Substitutions in a minibinder against a thiol:disulfide interchange protein

The target is a thiol:disulfide interchange protein from Ectothiorhodospiraceae.

Target sequence: MALSRRRFNQTLLGGMAVALSPSVFANMVEGSDWRSIARPQRTLPDGQIGLTMFFSYGCPFCGQMHRAMGGWLASLPEDVVFQRVPVSFNRDAWAMLSRLYFALETTGDAERLSQEIYDAIGVRREPLFDEAQITAWVTARGVDATAFRQAFQASQTSSLVARSDRLQTRFEVRSVPTLVVDGRYAVVGQGATSYQELFDIADQLIIRARS

Starting binder sequence: MAKLMAKLTLEGMVEMAKKRGGELTPEELREEADYFFDMLIKSMAPDNAPFLKEFKEEAKEMVENGELPLTEKEKELVERLLEGIEKVEKEENQ

This is the structural model for those sequences.
């Protein structure tokens, strides 16, 4: 009997089948599951908790997390505000993708195109690392070309990219994707084997941030 | 995180090999392994040698424990990925 392989046969029990697992909530280990940020910074008004994903469109793992998190994001409490912060890791190509993110935020197209951008780069391996390629790509998908070029070239977008990279350094984010709660706690997930385990850690950190 | 990234990387390599009908020339195999290696390196800040070491250990353990059954071509992909990590580790120690 391969009882330890998968335990899903136990999911159809009557009555007390809904498992509240105290070990998930009680057994978080600082250092391996999560860490305190030495230089915390809140970015939201009192009464709101930031859930921040540090990412790059050039990172296929970020695309996988984004695909996995939709249902989890939809189930978050009303006081949790999801935010995204792009990083460049000193790569010109990734700095260009950070400009893409902020330009699409300005035109209002970032959320609807995000998974498609990840897939274009990470799955189809399309070259989206210069302004002309990026502009043609987003224009073909309904983004206003004039508004996009203005946003993409704006000094304000350069300032946002620089601020995002400074926040990454301040929070000591050394890999992407990384989830940060309330600008105070980073998910580490050293032993995690699924994105759901990272989301479970973030849920517990959200509770911690309220207290 | 290294464990999760190792699992996802190896599963991605298997899925790519299956999509190609399991037929890769030796050059295509090298190109695909190099692509997965490049993706891994780019997801990290520079000089993240402890993460790479942990990734390598987790990936080797998954193959050795049979957690991910691999064809011979898929084993070659994994071996080439691990060689790329070892080269980066060697260059960082120089």
């Amino acid at each position: 009997m391969a009882l330890s392989r998968r335990r899903f046969n136990q999911t159809l029990l009557g009555g007390m089948a809904v498992a509240l697992s105290p070990s998930v909530f009680a057994n978080m280990v600082e250092g391996s599951d999560w860490r305190s940020i030495a230089r915390p910074q809140r970015t939201l008004p009192d009464g709101q908790i930031g859930l921040t994903m540090f990412f790059s469109y050039g990172c296929p793992f970020c695309g996988q997390m984004h695909r996995a998190m939709g249902g989890w994001l939809a189930s978050l409490p009303e006081d949790v505000v999801f935010q995204r912060v792009p990083v460049s890791f000193n790569r010109d190509a990734w700095a260009m993708l950070s400009r893409l993110y902020f330009a699409l935020e300005t035109t209002g197209d970032a959320e609807r195109l995000s998974q498609e951008i990840y897939d274009a780069i990470g799955v189809r391996r399309e070259p989206l690392f210069d302004e002309a390629q990026i502009t043609a790509w987003v224009t073909a998908r309904g983004v206003d070309a004039t508004a996009f070029r203005q946003a993409f070239q704006a000094s304000q977008t350069s300032s946002l990219v620089a601020r995002s990279d400074r926040l990454q350094t301040r929070f000591e984010v050394r890999s992407v994707p990384t989830l940060v709660v309330d600008g105070r706690y980073a998910v580490v997930g050293q032993g995690a084997t699924s994105y759901q385990e990272l989301f479970d850690i973030a849920d517990q950190l959200i509770i911690r941030a309220r207290s | 995180m290294a464990k999760l990234m190792a699992k996802l990387t190896l599963e991605g390599m298997v899925e790519m090999a299956k999509k190609r009908g399991g037929e890769l020339t030796p050059e295509e195999l090298r190109e695909e392994a190099d692509y997965f290696f490049d993706m891994l390196i780019k997801s990290m800040a520079p000089d993240n040698a402890p993460f790479l070491k942990e990734f390598k250990e987790e990936a080797k353990e998954m193959v050795e424990n049979g957690e991910l059954p691999l064809t011979e071509k898929e084993k070659e992909l994994v071996e080439r990925l691990l060689e790329g990590i070892e080269k980066v580790e060697k260059e960082e120690n120089q």

All structures and binding effects here are model predictions, and experiments might show something different.

The first mutant carries N48Q, in a binder loop where Asn48 only grazes the target's Arg174. The substitution is predicted to weaken binding relative to the starting design, which remains the parent. Gln48 lies more fully against Arg174, so the contacts do not explain the loss. The longer side chain may suit the loop less well.

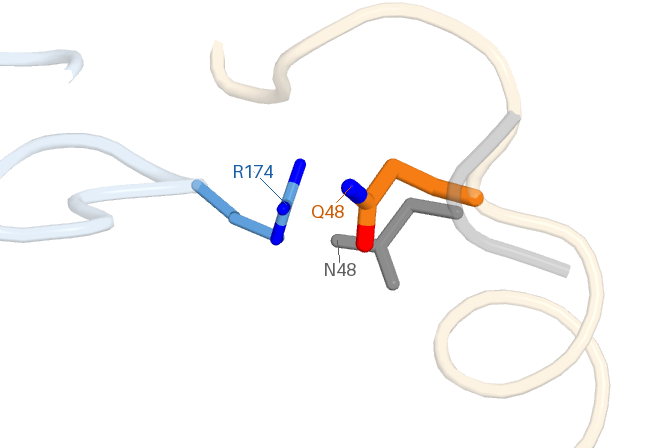
N48Q beside the target's Arg174, with the old side chain in gray, the new one in orange and target residues in blue. These views use one predicted model apiece and draw its polar contacts as dashes; the discussion ignores those that don't recur across predictions.

The next mutant combines T9K and I41R. In the binder's first helix, Thr9 lightly touches the target's Phe61, and in the second, the backbone of Ile41 hydrogen-bonds to the target's Arg91. Predicted affinity is much lower, and both substitutions are dropped. Arg41 keeps the backbone bond, but Lys9 makes no lasting contact, and the binder's Ser43 loses its contact with Phe61. Added positive charge may be unwelcome near Arg91, although the two effects cannot be separated.

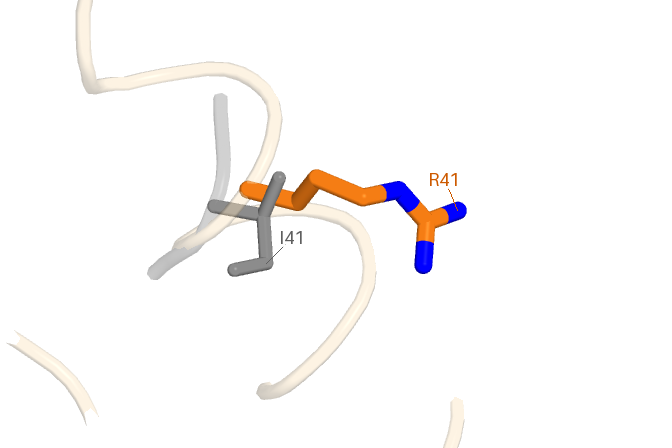
I41R, with no target residue near enough to be drawn.

T9A is paired with D47G. The binder's Thr9 brushes the target's Phe61, as its loop residue Asp47 does the target's Arg174. The pair is expected to hurt binding, so the parent stays. Ala9 still grazes Phe61 and Gly47 gains a backbone hydrogen bond to Arg174, but the binder's Ser43 again parts from Phe61. Glycine may loosen the loop, or Thr9 may help seat the helices, since both mutants that replace it lose the same contact.

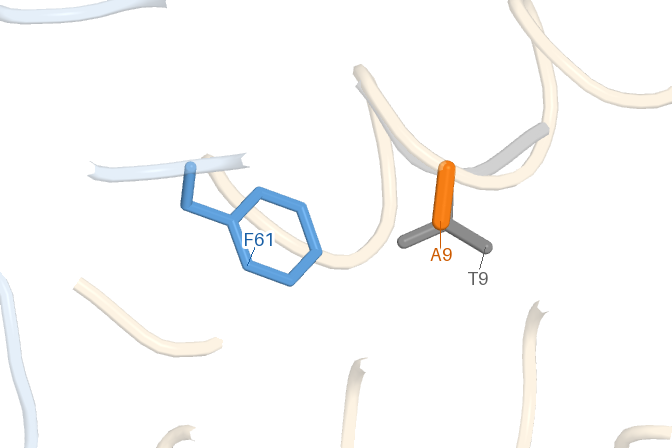
T9A with the target's Phe61.

Y35W changes a residue in the binder's second helix, where Tyr35 hydrogen-bonds to the backbone of the target's Gly122 and rests against its Arg125. The modelled interaction gets stronger, and this mutant becomes the parent. Trp35 gives up the hydrogen bond and lies against both residues, while the binder's Asp47 gains a backbone hydrogen bond to the target's Arg174. Glycine leaves the helix surface open and arginine stacks well with aromatic rings, so a broader ring probably covers this patch better.

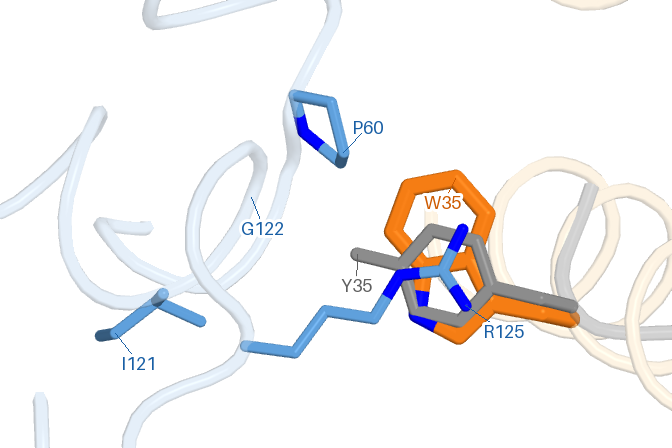
Y35W among the target's Pro60, Ile121, Gly122 and Arg125.

D47W places tryptophan in the binder loop, where the Asp47 backbone now bonds to the target's Arg174. This is computed to be unfavorable and is not kept. Trp47 finds no stable contact, and its binder neighbors Pro46 and Asn48 also lose hydrogen bonds to Arg174. A new hydrogen bond from the binder's Glu54 to the target's Gln190 apparently does not compensate. The bulky ring may disturb the loop, and it removes a charge that complements arginine.

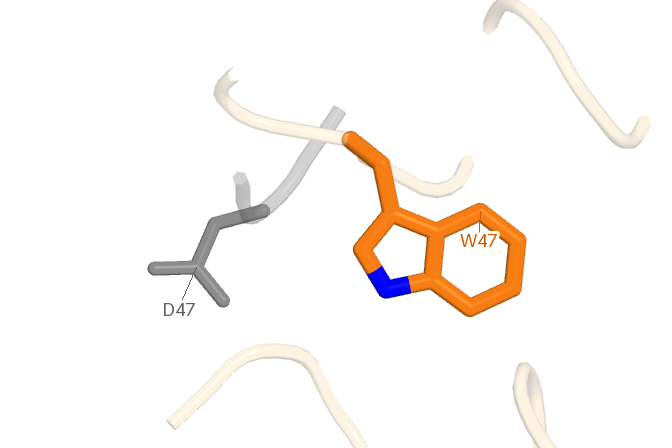
D47W, with no target residue within drawing range.

W35P replaces the binder ring that covers the target's Gly122 and Arg125. Predicted affinity falls sharply, and the parent keeps Trp35. Pro35 hardly reaches Arg125. The binder also loses the salt bridge from Glu32 to Arg125, the contact of Lys42 with the target's Trp94 and the hydrogen bond from Pro46 to the target's Arg174, although its Glu54 settles against the target's Gln190. Proline lacks the amide hydrogen that a helix needs, so it probably distorts the helix as well as uncovering the patch.

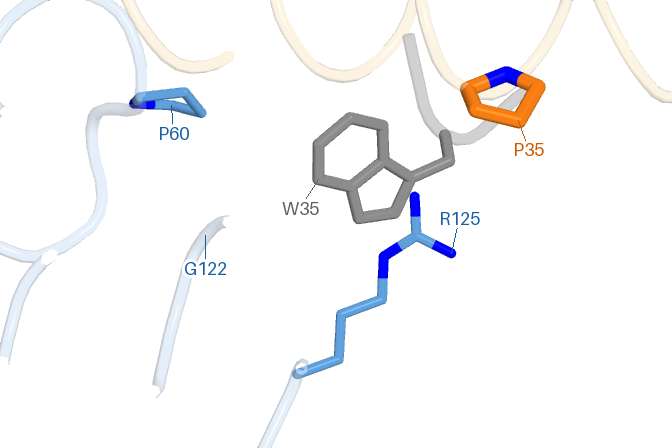
W35P with the target's Pro60, Gly122 and Arg125.

Further along the same binder helix comes K42N. Lys42 lies against the target's Arg91 and Trp94, with its backbone hydrogen-bonded to Arg91. The substitution is predicted to strengthen binding and joins Y35W in the parent. Asn42 preserves these contacts and adds a side-chain hydrogen bond to Arg91, while the binder's Lys7 gains one to the backbone of the target's Thr193. The likely benefit is that a neutral amide can accept a bond from arginine, whereas lysine repels it.

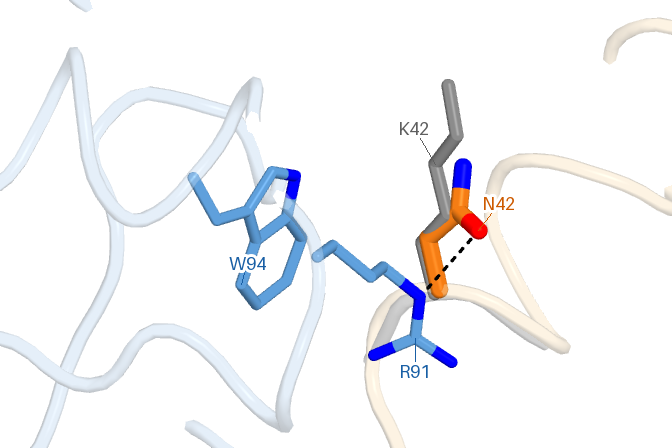
K42N next to the target's Arg91 and Trp94.

M16I alters the binder's first helix at Met16, which has no persistent contact with the target. Predicted affinity is essentially unchanged, and methionine stays. Ile16 just reaches the target's Arg125, probably too lightly to matter.

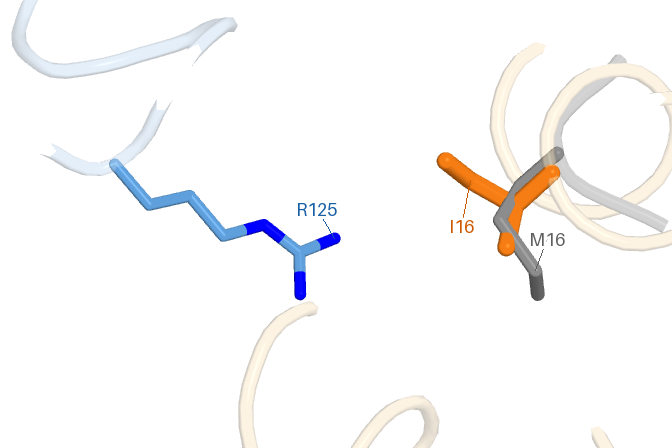
M16I with the target's Arg125.

M39N and M44I arrive together. In the binder's second helix, Met39 sits against the target's Pro60 and Phe61, and in the following loop, the Met44 backbone hydrogen-bonds to the target's Arg91. The combination is expected to help, and both substitutions enter the parent. Asn39 touches Pro60 but no longer Phe61, Ile44 retains the backbone bond, and the binder's Phe51 now meets the target's Ser175. Branched isoleucine might steady the loop, or the smaller asparagine might allow a closer fit, but neither can be credited individually.

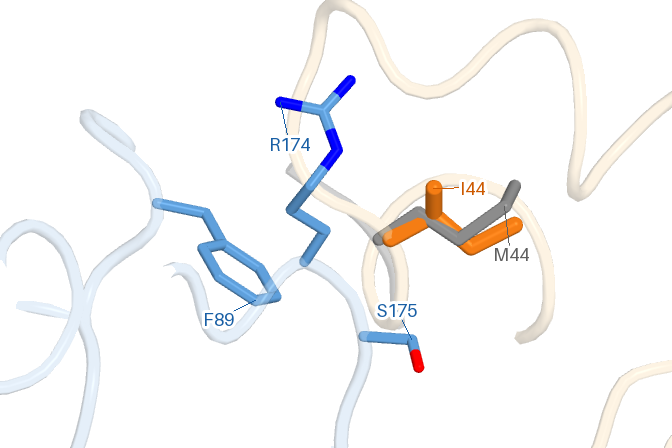
M44I among the target's Phe89, Arg174 and Ser175.

E54K reverses a charge in the binder's third helix, where Glu54 skims the target's Gln190. The modelled interaction is about as strong as before, so the parent stands. Lys54 holds no contact with the target, suggesting that the glancing one contributes little.

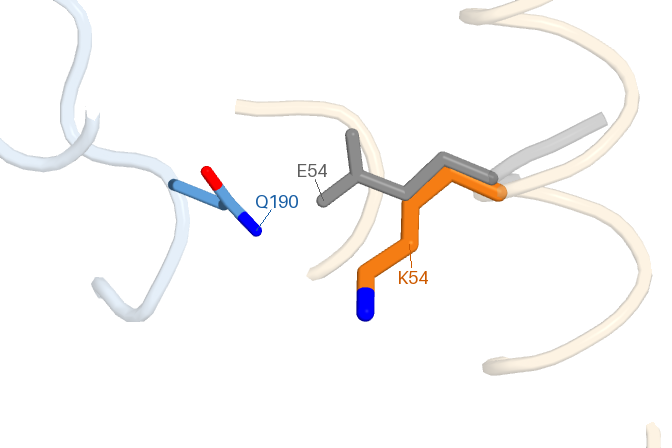
E54K with the target's Gln190.

E67D shortens Glu67, a binder loop residue that makes no regular contact with the target. The substitution is computed to be neutral and is left out. Asp67 also stays clear of the target and keeps the same charge, which probably accounts for the result.

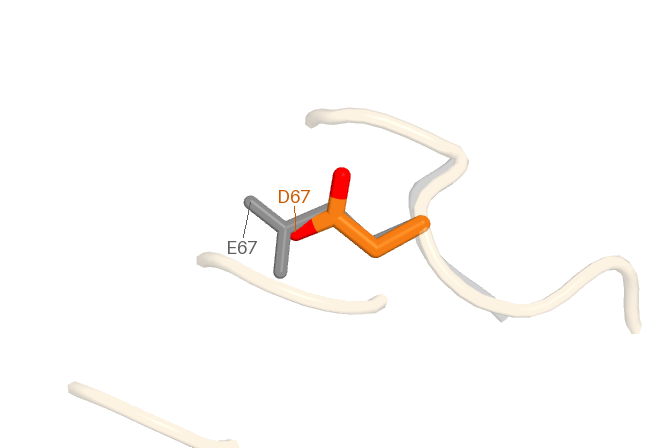
E67D, with no target residue close enough to show.

Another mutant joins L8S with E28Q. Leu8, in the binder's first helix, nestles against the target's Phe61 and Tyr195, while Glu28, in the second, has no lasting partner on the target. Predicted binding hardly moves, and neither is adopted. Ser8 keeps Phe61, loses Tyr195 and hydrogen-bonds to the target's Gln64, and Gln28 remains out of contact. The binder's Leu4 gains a backbone hydrogen bond with the target's Ala192, and its Ile44 meets the target's Ser175. These gains may offset the lost hydrophobic contact.

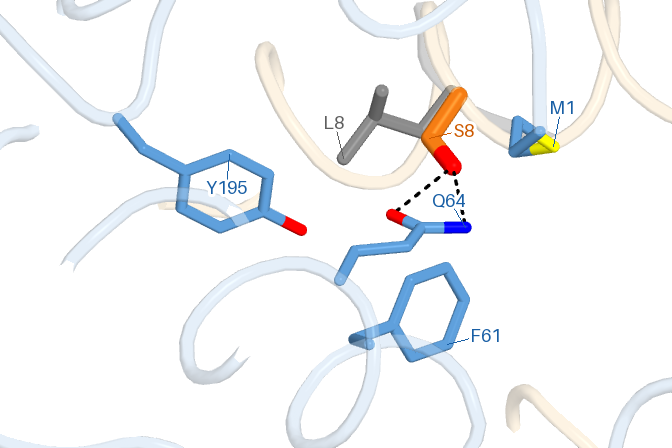
L8S with the target's Met1, Phe61, Gln64 and Tyr195.

N48E is combined with E54D. In the current parent, Asn48 rests on the target's Arg174 and hydrogen-bonds to its backbone, while the binder's Glu54 grazes the target's Gln190. The modelled interaction gets weaker, and the parent is retained. Glu48 still touches Arg174 but loses the hydrogen bond, and Asp54 has no stable contact. Position 48 is the likelier cause, though unproven, because glutamine there is also computed to be unfavorable and position 54 tolerates lysine. Asparagine's short reach may matter more than a charge opposite to arginine's.

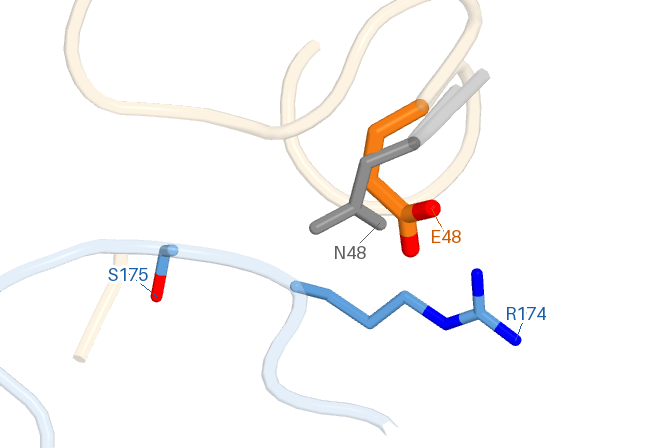
N48E beside the target's Arg174 and Ser175.

L8S is then made alone, again removing the binder leucine that contacts the target's Phe61 and Tyr195. It is expected neither to help nor to hurt, and Leu8 stays. As before, Ser8 touches Phe61 and bonds to the target's Gln64, and the binder's Leu4 bonds to the target's Ala192 through their backbones. Serine alone therefore appears to make a roughly even trade of hydrophobic contact for hydrogen bonding.

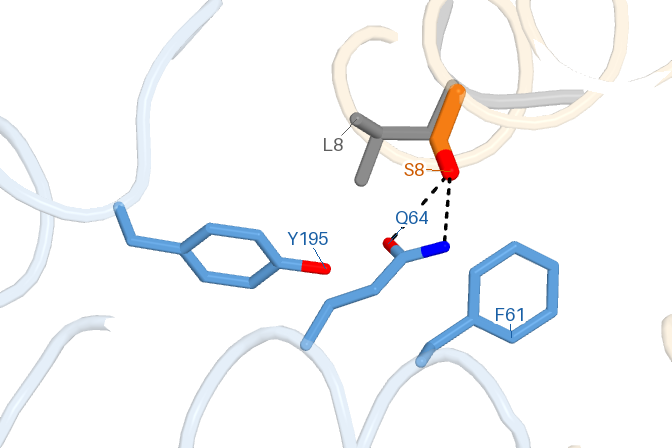
L8S with the target's Phe61, Gln64 and Tyr195.

I85V trims Ile85, which lies in the binder's fourth helix without sustained target contact. No appreciable change in affinity is predicted, and the parent is unaltered. Val85 makes no such contact either, and the binder seems to tolerate the smaller side chain.

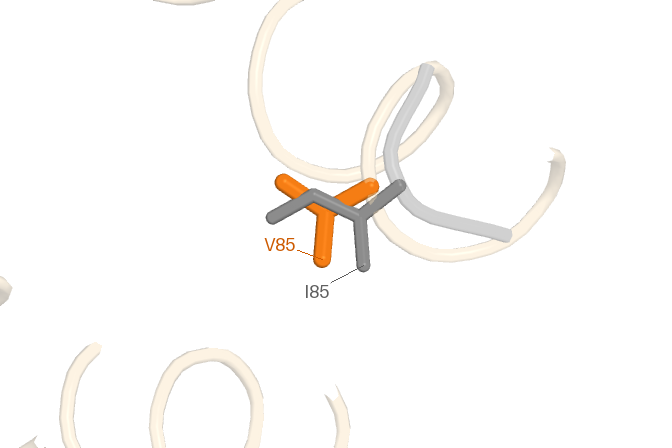
I85V, with no target residue near enough to appear.

The best design overall carries Y35W, M39N, K42N and M44I. Its interface is modelled with confidence, and its predicted affinity is much higher than that of the starting design.

Final binder sequence: MAKLMAKLTLEGMVEMAKKRGGELTPEELREEADWFFDNLINSIAPDNAPFLKEFKEEAKEMVENGELPLTEKEKELVERLLEGIEKVEKEENQ

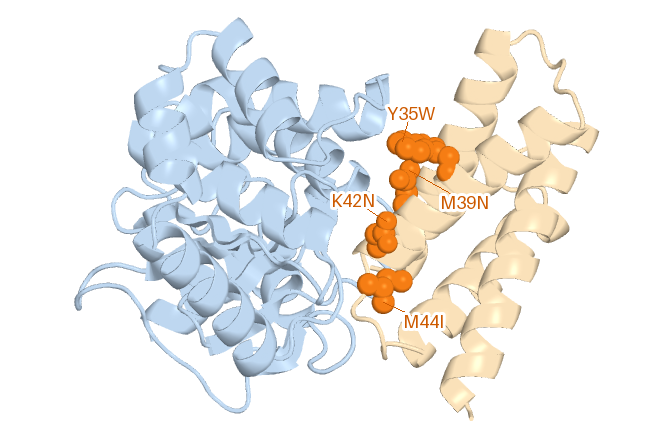
The final complex, with the target in pale blue, the binder in pale orange and side chains that differ from the start as orange spheres.

Against this target, the predictions favor a broad aromatic side chain at binder position 35, covering the target's Gly122 and Arg125, with the binder's Glu32 forming a salt bridge to that arginine. At binder position 42 they favor a short, neutral hydrogen-bond acceptor facing the target's Arg91 and Trp94. Asn39 and Ile44 in the binder are supported only as a pair.

The binder stretch from Ile41 to Asn48 holds the target's Arg91, Arg174 and Val176, largely through backbone hydrogen bonds. Here the models prefer to retain Asp47, which ends up in a salt bridge with Arg174, and the short amide of Asn48. The binder's hydrophobic Met1, Leu4 and Met5 cover the target surface around Phe61, Pro177, Tyr195 and Leu198, although they are never varied, and nearby position 8 accepts leucine or serine.

The predictions argue against proline at binder position 35, tryptophan at 47 and longer side chains at 48. Less certainly, they disfavor replacing the binder's Thr9, placing glycine at 47 or adding positive charge near the target's Arg91. The substitutions made singly at binder positions 16, 54, 67 and 85, at or beyond the edge of the interface, make little predicted difference.